Interviewer: The starting design is a 91-residue minibinder against a Clp ATPase C-terminal domain-containing protein from a Parcubacteria group bacterium.

Target: MNRIDEIIIFNYLGKSEIKKIVNLELEKVVLRLKAKRINIRFTDKVKDFLAEKGFDPNLGARPLKRVIQQLILDPLALKIVTGEIKTSLPVLIDEDSGKIIFSLSEMKASKLREKVSTSSQ

Starting design: SPDFDPLLAFLLFFIDLREYLKDGGFSRDSARTVFRVAKRARDRSEEPDFSFDRIIRRLREEDPDSERLIELLEENSEEMKEKLEELRREQ

Predicted complex (target, then binder):
Amino acid sequence: MNRIDEIIIFNYLGKSEIKKIVNLELEKVVLRLKAKRINIRFTDKVKDFLAEKGFDPNLGARPLKRVIQQLILDPLALKIVTGEIKTSLPVLIDEDSGKIIFSLSEMKASKLREKVSTSSQ
Amino acid sequence: SPDFDPLLAFLLFFIDLREYLKDGGFSRDSARTVFRVAKRARDRSEEPDFSFDRIIRRLREEDPDSERLIELLEENSEEMKEKLEELRREQ
Repeated sequence: MNRIDEIIIFNYLGKSEIKKIVNLELEKVVLRLKAKRINIRFTDKVKDFLAEKGFDPNLGARPLKRVIQQLILDPLALKIVTGEIKTSLPVLIDEDSGKIIFSLSEMKASKLREKVSTSSQ
Repeated sequence: SPDFDPLLAFLLFFIDLREYLKDGGFSRDSARTVFRVAKRARDRSEEPDFSFDRIIRRLREEDPDSERLIELLEENSEEMKEKLEELRREQ
């Protein structure tokens, strides 16, 4: 399949439709990990990245699950089993320049919410 | 059949395994070794299903010096399955 055919098929499916599929798959991950007391969330930027990587003109959105497994779930599994990610610590999953970023800072998120709450009378 | 979603099976296995490795006093390097072998075994498999027995078989074939770690995995795997079953009954 040539490059023009890939562009036509991608436009036909629509970016919003692929991103809806991304959201559905990621919500399953979020809910299952929450049951294990692991809190994760995804930025819109990483969702757009996964939508781009998880679409194939011949297979549609079928590659998306494997892309999520390889780019998100496998690195998560390693970080969890080694103790880099701890229970109850929030994890923000983002994308920067084609790389997946896992932000493990609880202090900044917790500190920011505390200050906002006390001043919002 | 209502199989575990293959997408999540690998991740959930390591979430449960983490607790057994910590309780057994195994290091982060041991945990990293199990992950590396398991991922390699899954990625080289022609079979689509995640299987703990396949991981053990691949570990024996590819890293025979990991025999103590393999024994830990086999022992903790049975205990982990029992705990998971009891948690389901309590819910």

How does it sit?

Designer: Every structure and outcome here is a model's prediction, untested by experiment. The binder's first helix lays Leu7, Leu8, Leu11, Phe14 and Ile15 along a hydrophobic surface that includes target Val29, Leu33, Leu73, Ala77, Ile80 and Val81. Its second helix reaches target Asp74, Leu78 and Thr82.

Interviewer: What does Leu11Arg/Arg28Tyr do to the binder?

Designer: Leu11 nestles against target Leu33, Leu76 and Ala77, while Arg28 hydrogen-bonds to the backbone of target Thr82. Predicted binding is greatly reduced, and the model cannot place the variant reliably. A long, charged side chain probably suits that hydrophobic patch poorly, though either swap could be responsible.

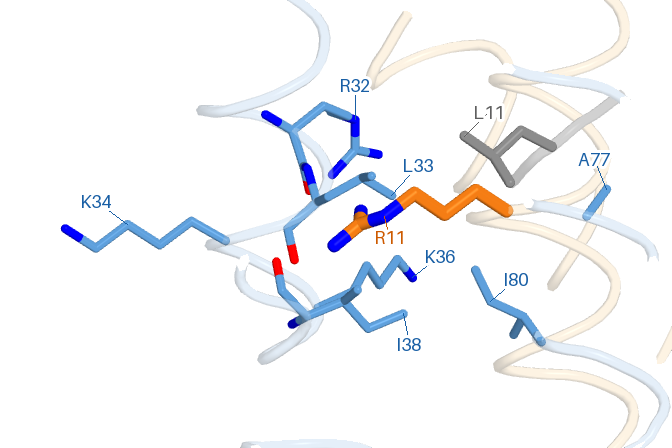
Leu11Arg overlaid on the earlier pose, with the old side chain gray, the new one orange, and target residues including Leu33, Ala77 and Ile80 blue. The close-ups each come from a single predicted structure, whose polar contacts are dashed; only those that persist from model to model count as bonds in the text.

Interviewer: And Leu7Ile/Phe35Glu?

Designer: Leu7 touches target Lys65, Gln69 and Leu73; Phe35 covers target Asp74, Ala77 and Leu78. This scores far below the start, with no dependable pose. Glutamate may be repelled by Asp74, but its effect isn't isolated.

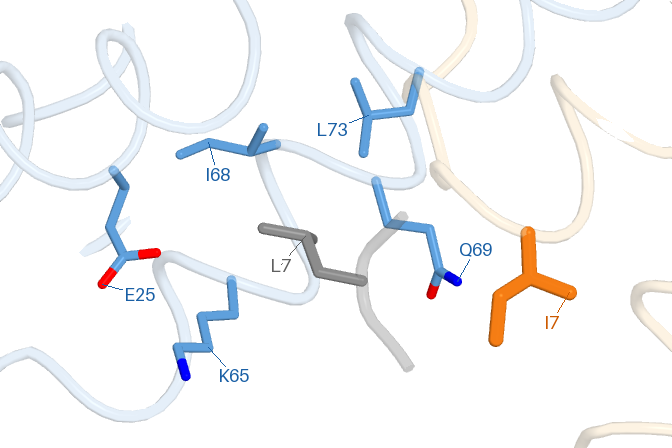
Leu7Ile overlaid on the earlier pose, near target Lys65, Gln69 and Leu73.

Interviewer: What about Ala31Leu/Lys39Arg, on the second helix?

Designer: Ala31 meets target Val81 and Thr82, and Lys39 rests against target Asp74. Predicted binding is essentially unchanged, so the start remains the working design. Leucine finds no additional partners, and arginine only grazes Asp74.

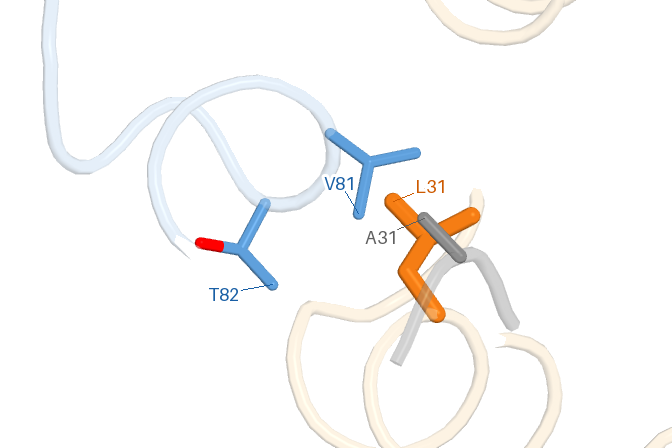
Ala31Leu beside target Val81 and Thr82.

Interviewer: How does Pro6Ala/Phe14Met/Arg18Ala fare?

Designer: Pro6 has no steady contact, Phe14 touches target Ala77 and Val81, and Arg18 hydrogen-bonds to the target backbone at Ile80 and Ile85. The variant is more likely to bind, by the model, and becomes the working design. Ala18 sits against Val81, Met14 brushes it, and binder Phe4 gains target Glu25, Lys28 and Val29. Perhaps the first helix settles differently with smaller side chains and no proline.

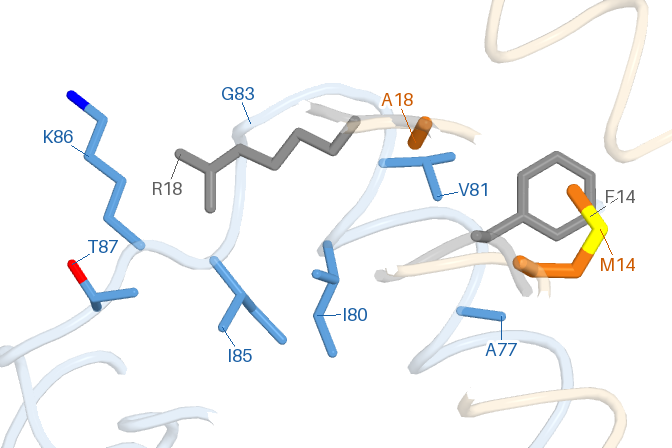
Arg18Ala and Phe14Met near target Ala77, Ile80 and Val81.

Interviewer: What happens with Leu12Ile/Phe35Ser?

Designer: Leu12 lies against target Arg32 and Lys36, and Phe35 still spans target Asp74, Ala77 and Leu78. Predicted binding is reduced. Isoleucine keeps both partners, but serine scarcely reaches Leu78, so lost aromatic packing is a plausible cause.

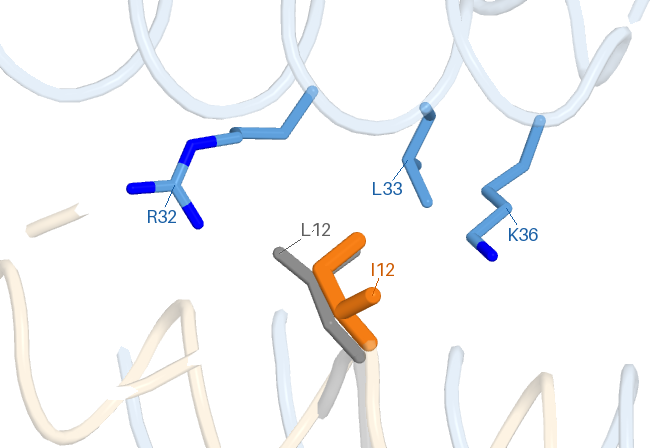
Leu12Ile beside target Arg32, Leu33 and Lys36.

Interviewer: And Leu8Ile/Ala9Thr?

Designer: Leu8 contacts target Lys28, Val29 and Arg32; Ala9 has no regular partner. This scores above the working design and replaces it. Both positions keep their contact patterns, so nothing local explains the gain. The binder's tip does rearrange, with Ser1's backbone hydrogen-bonding to target Glu25.

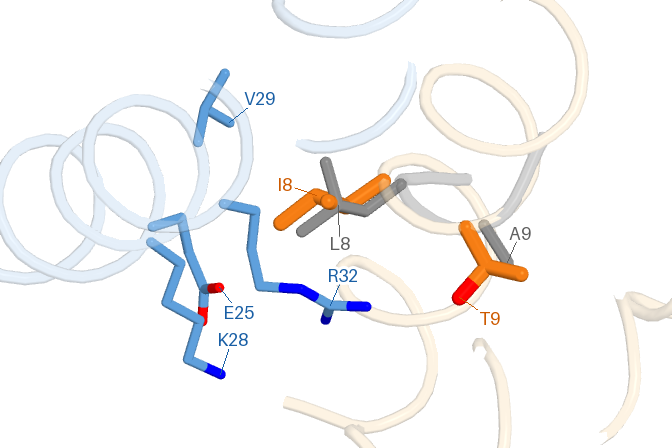
Leu8Ile and Ala9Thr near target Lys28, Val29 and Arg32.

Interviewer: What of Ile15Arg/Ala31Arg/Arg36Phe?

Designer: Ile15 touches target Lys36, Ile38 and Ile80, Ala31 skims target Val81, and binder Arg36 has no steady contact. The variant scores about level and isn't kept. The new arginines hydrogen-bond to the target backbone, and Phe36 meets target Leu78. Those bonds may merely repay the cost of pulling charged groups from water.

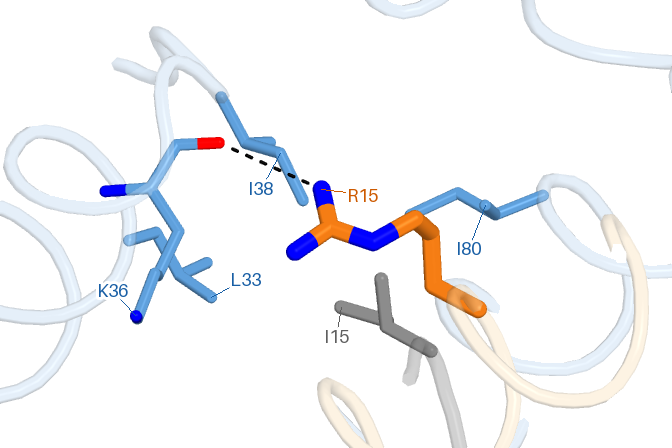
Ile15Arg near target Lys36, Ile38 and Ile80.

Interviewer: How about Asp3Tyr/Phe4Met?

Designer: Both original residues touch target Lys65, and Phe4 also reaches target Glu25, Leu64 and Ile68. Predicted binding is improved, and both swaps carry forward. Tyr3 and Met4 lie against Lys65, with tyrosine adding a hydrogen bond to target Gln69. Binder Thr9 and the Asp5 backbone now bond to target Arg32. These polar links may anchor the start of the helix.

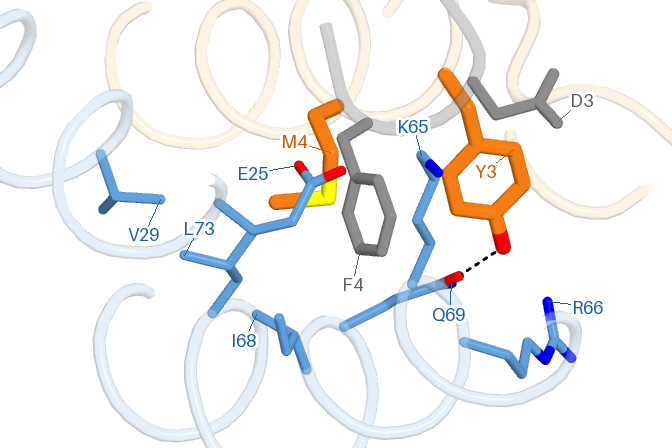
Phe4Met and Asp3Tyr near target Lys65, Ile68 and Gln69.

Interviewer: What does Arg28Tyr/Phe35Tyr/Arg42Ile do?

Designer: Arg28 bonds to target Thr82, Phe35 covers the patch around target Ala77, and Arg42 forms a salt bridge with target Asp74. By the model, this variant is far less likely to bind. Tyr28 touches target Thr82 and Gly83, and Tyr35 hydrogen-bonds to Asp74, but Ile42 loses contact. The missing arginine interactions may outweigh the additions.

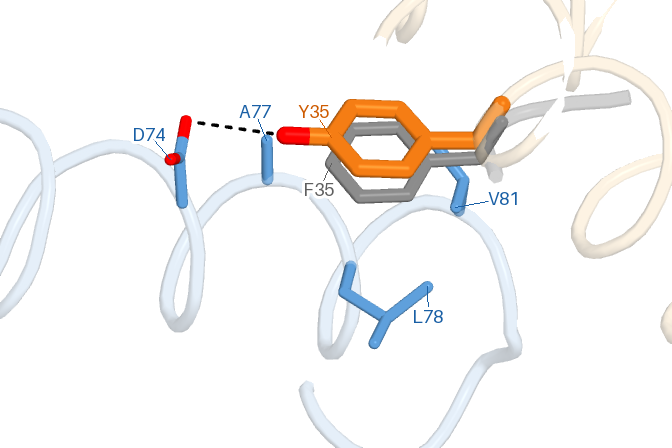
Phe35Tyr beside target Asp74, Ala77, Leu78 and Val81.

Interviewer: And Asp5Glu/Arg42Val?

Designer: Asp5 pairs with target Lys28 and bonds through its backbone to target Arg32; Arg42 pairs with target Asp74. The result scores below the working design. Neither replacement holds a contact. Binder Lys39 takes up a salt bridge to Asp74, apparently without making up the loss.

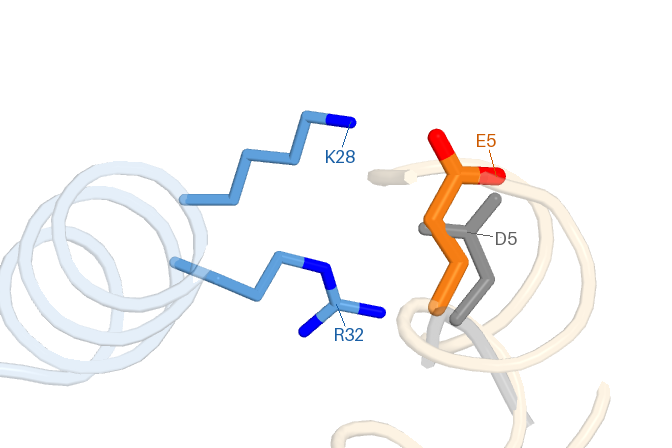
Asp5Glu near target Lys28 and Arg32.

Interviewer: What about Met14Phe/Arg42Asp?

Designer: Met14 lightly touches target Val81, while Arg42 holds its bridge to target Asp74. Predicted binding is sharply reduced. Phe14 rests on Val81 and Asp42 hydrogen-bonds to target Gln69, but replacing a positive charge with a negative one near Asp74 is probably costly.

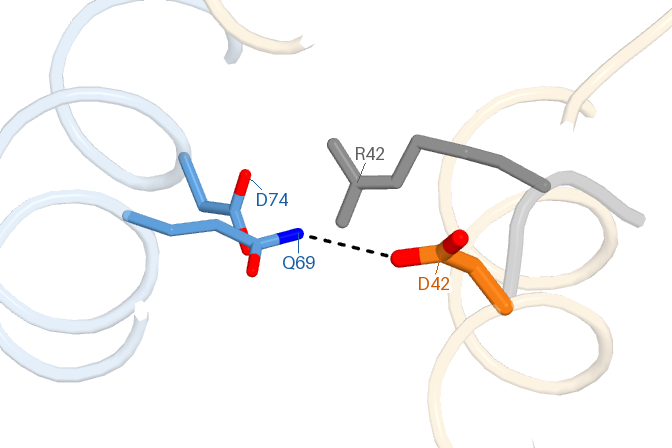
Arg42Asp near target Gln69 and Asp74.

Interviewer: How does Arg28Ser/Ala31Met compare?

Designer: Arg28 bonds to the backbone of target Thr82, and Ala31 just reaches target Val81. It scores about the same, and the working design stays. Ser28 still touches Thr82, and Met31 leans on Val81. The hydrogen bond seems dispensable, at least with methionine alongside.

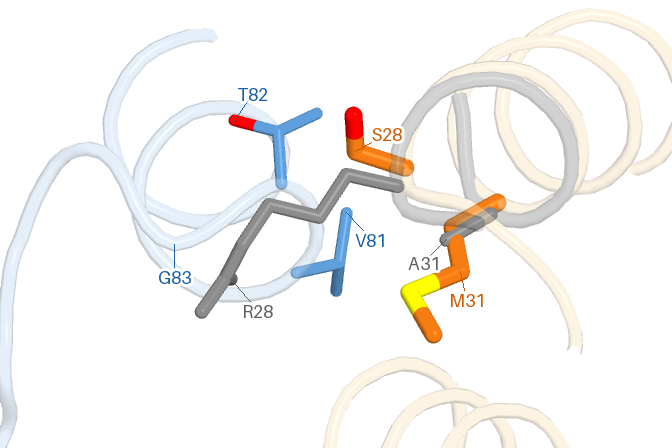
Arg28Ser and Ala31Met beside target Val81, Thr82 and Gly83.

Interviewer: And Leu87Glu/Gln91Met, near the binder's C-terminus?

Designer: Leu87's backbone hydrogen-bonds to target Arg32, which Gln91 also touches. The model rates this less likely to bind. Glu87 adds salt bridges to target Arg32 and Lys36, but Met91 disengages, and binder Asp5 and Thr9 lose their hydrogen bonds to that arginine. The glutamate may compete with the first helix for it.

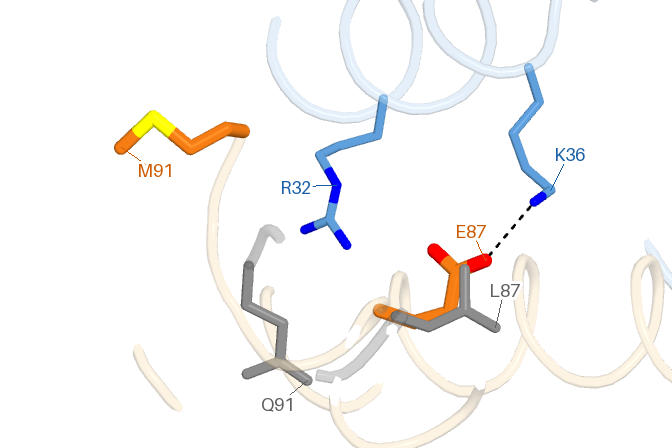
Leu87Glu and Gln91Met near target Arg32 and Lys36.

Interviewer: What comes of Tyr3Ile/Asp5Tyr/Ile8Glu?

Designer: Tyr3 engages target Lys65 and Gln69. Asp5 and Ile8 both meet target Lys28 and Arg32, with Ile8 also covering target Val29. Predicted binding is reduced. Glu8 forms a salt bridge with target Arg32, but Ile3 and Tyr5 have no lasting contacts, suggesting a loosened helix tip.

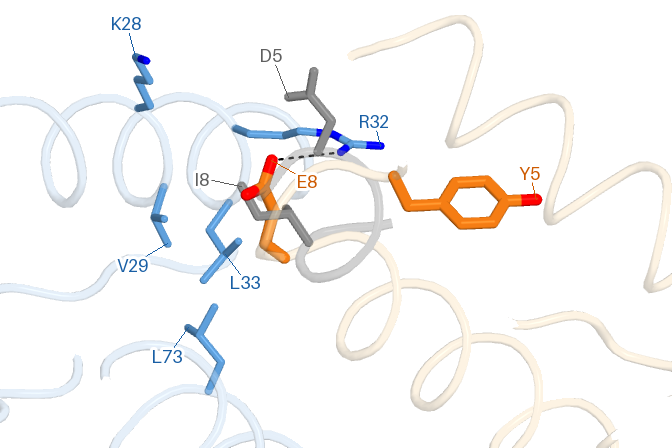
Ile8Glu and Asp5Tyr near target Lys28, Val29 and Arg32.

Interviewer: And Leu12Ile/Gln91Tyr?

Designer: Leu12 now sits against target Leu33 and Lys36, and Gln91 against target Arg32. This scores below the working design. Both replacements keep those partners, but binder Leu11 loses target Leu76, and binder Glu90 loses its bridge to Lys36. Isoleucine branches nearer the backbone and might disturb its neighbours, though it never appears here alone.

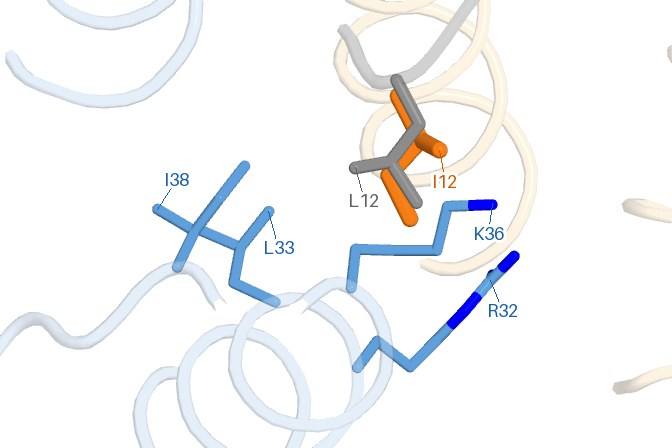
Leu12Ile among target Arg32, Leu33, Lys36 and Ile38.

Interviewer: What about Ser1Gly/Leu7Val?

Designer: Ser1 touches target Lys65, and Leu7 meets target Gln69 and Leu73. Predicted binding is effectively unchanged, and neither swap is kept. Gly1 grazes target Lys28, while valine preserves leucine's contacts, which may be enough.

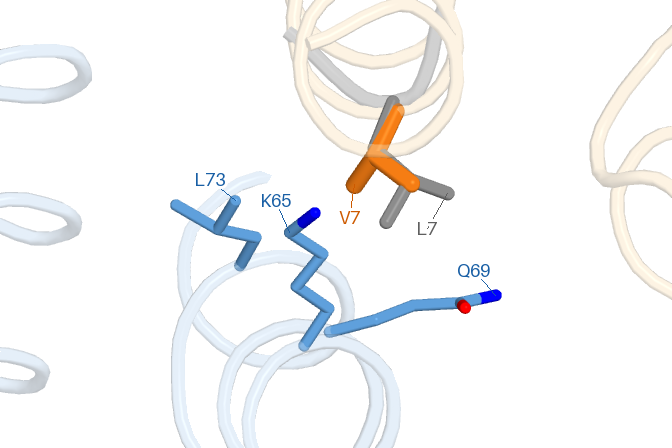
Leu7Val beside target Lys65, Gln69 and Leu73.

Interviewer: How does Leu11Ser/Ala31Gly/Arg32Lys do?

Designer: Leu11 contacts target Leu73, Leu76 and Ala77, Ala31 brushes target Val81, and the binder's own Arg32 touches target Thr82. The variant is about as likely to bind, by the model, and isn't adopted. Ser11 makes only faint contact, while Gly31 and Lys32 behave like their predecessors. This site may tolerate a small polar residue more readily than a large charged one.

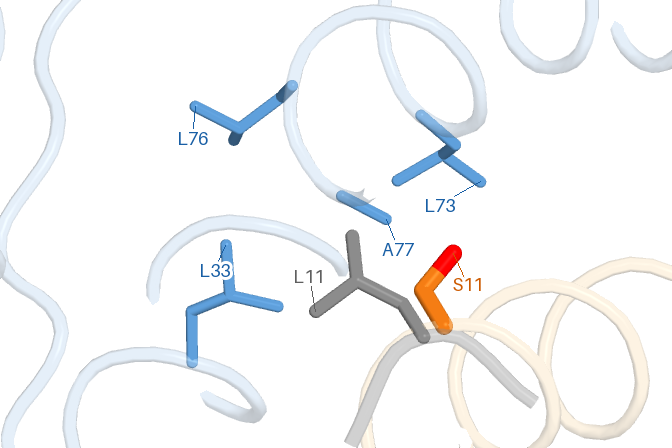
Leu11Ser near target Leu33, Leu73, Leu76 and Ala77.

Interviewer: And Leu7Ala/Ile15Leu/Ala18Gly?

Designer: Leu7 rests on target Gln69 and Leu73, Ile15 on target Ile80, and Ala18 on target Val81. Predicted binding is reduced. Leu15 adds target Ala77, but Ala7 loses Leu73 and Gly18 hardly reaches Val81. Thinner packing and glycine's tendency to destabilize helices could both contribute.

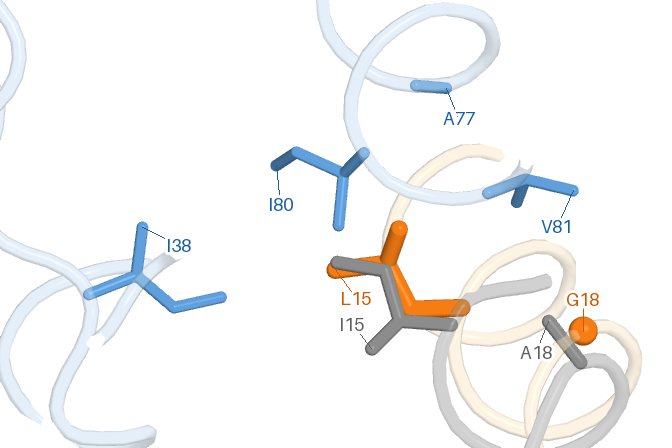
Ile15Leu and Ala18Gly near target Ala77, Ile80 and Val81.

Interviewer: What does Leu7Ile/Leu87Phe give?

Designer: Leu7 has those same partners, and Leu87's backbone bonds to target Arg32. The variant scores far below the working design. Ile7 keeps its contacts, but Phe87 moves to target Lys36, and binder Asp5 loses its links to target Lys28 and Arg32. Disruption of that polar cluster is a possible cause, from either swap.

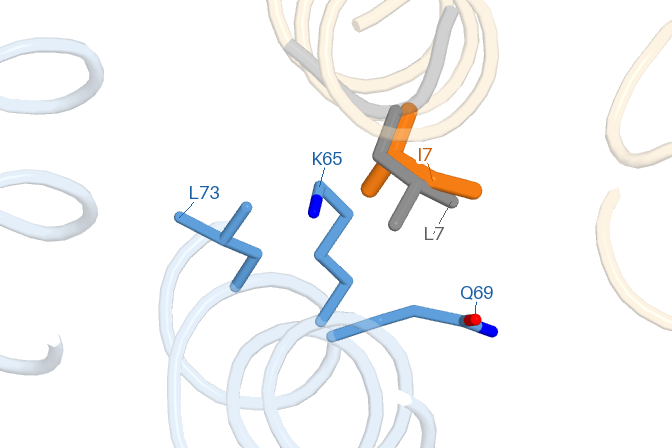
Leu7Ile beside target Lys65, Gln69 and Leu73.

Interviewer: Which design comes out best overall?

Designer: The one carrying Asp3Tyr/Phe4Met/Pro6Ala/Leu8Ile/Ala9Thr/Phe14Met/Arg18Ala. Its predicted binding is greatly improved over the start, and its interface is modelled with confidence.

Final design: SPYMDALITFLLFMIDLAEYLKDGGFSRDSARTVFRVAKRARDRSEEPDFSFDRIIRRLREEDPDSERLIELLEENSEEMKEKLEELRREQ

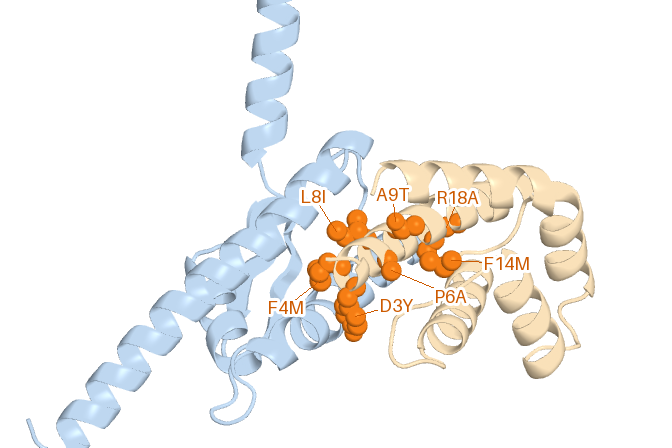
The final complex, with the target pale blue, the binder pale orange and side chains that differ from the start as orange spheres.

Interviewer: So what does this target want from a binder?

Designer: The swaps came in groups, so individual preferences are inferences. The predictions favor aliphatic binder residues, Leu7, Ile8, Leu11, Leu12, Ile15 and a small Ala18, along the target's hydrophobic surface, with aromatic Phe35 over target Ala77 and Leu78. Around that core they favor positive Arg42 opposite target Asp74, a short acidic Asp5 by target Lys28, Tyr3 bonding to target Gln69, and hydrogen bonds to target Arg32 from Thr9 and the backbones of Asp5 and Leu87.

Binder position 31 accepts varied side chains, and variants with valine at 7 or serine at 11 or 28 hold level. The predictions disfavor variants that replace Asp5, Phe35, Arg42, Leu87 or Gln91, or that put isoleucine at 7 or 12, arginine at 11 or tyrosine at 28.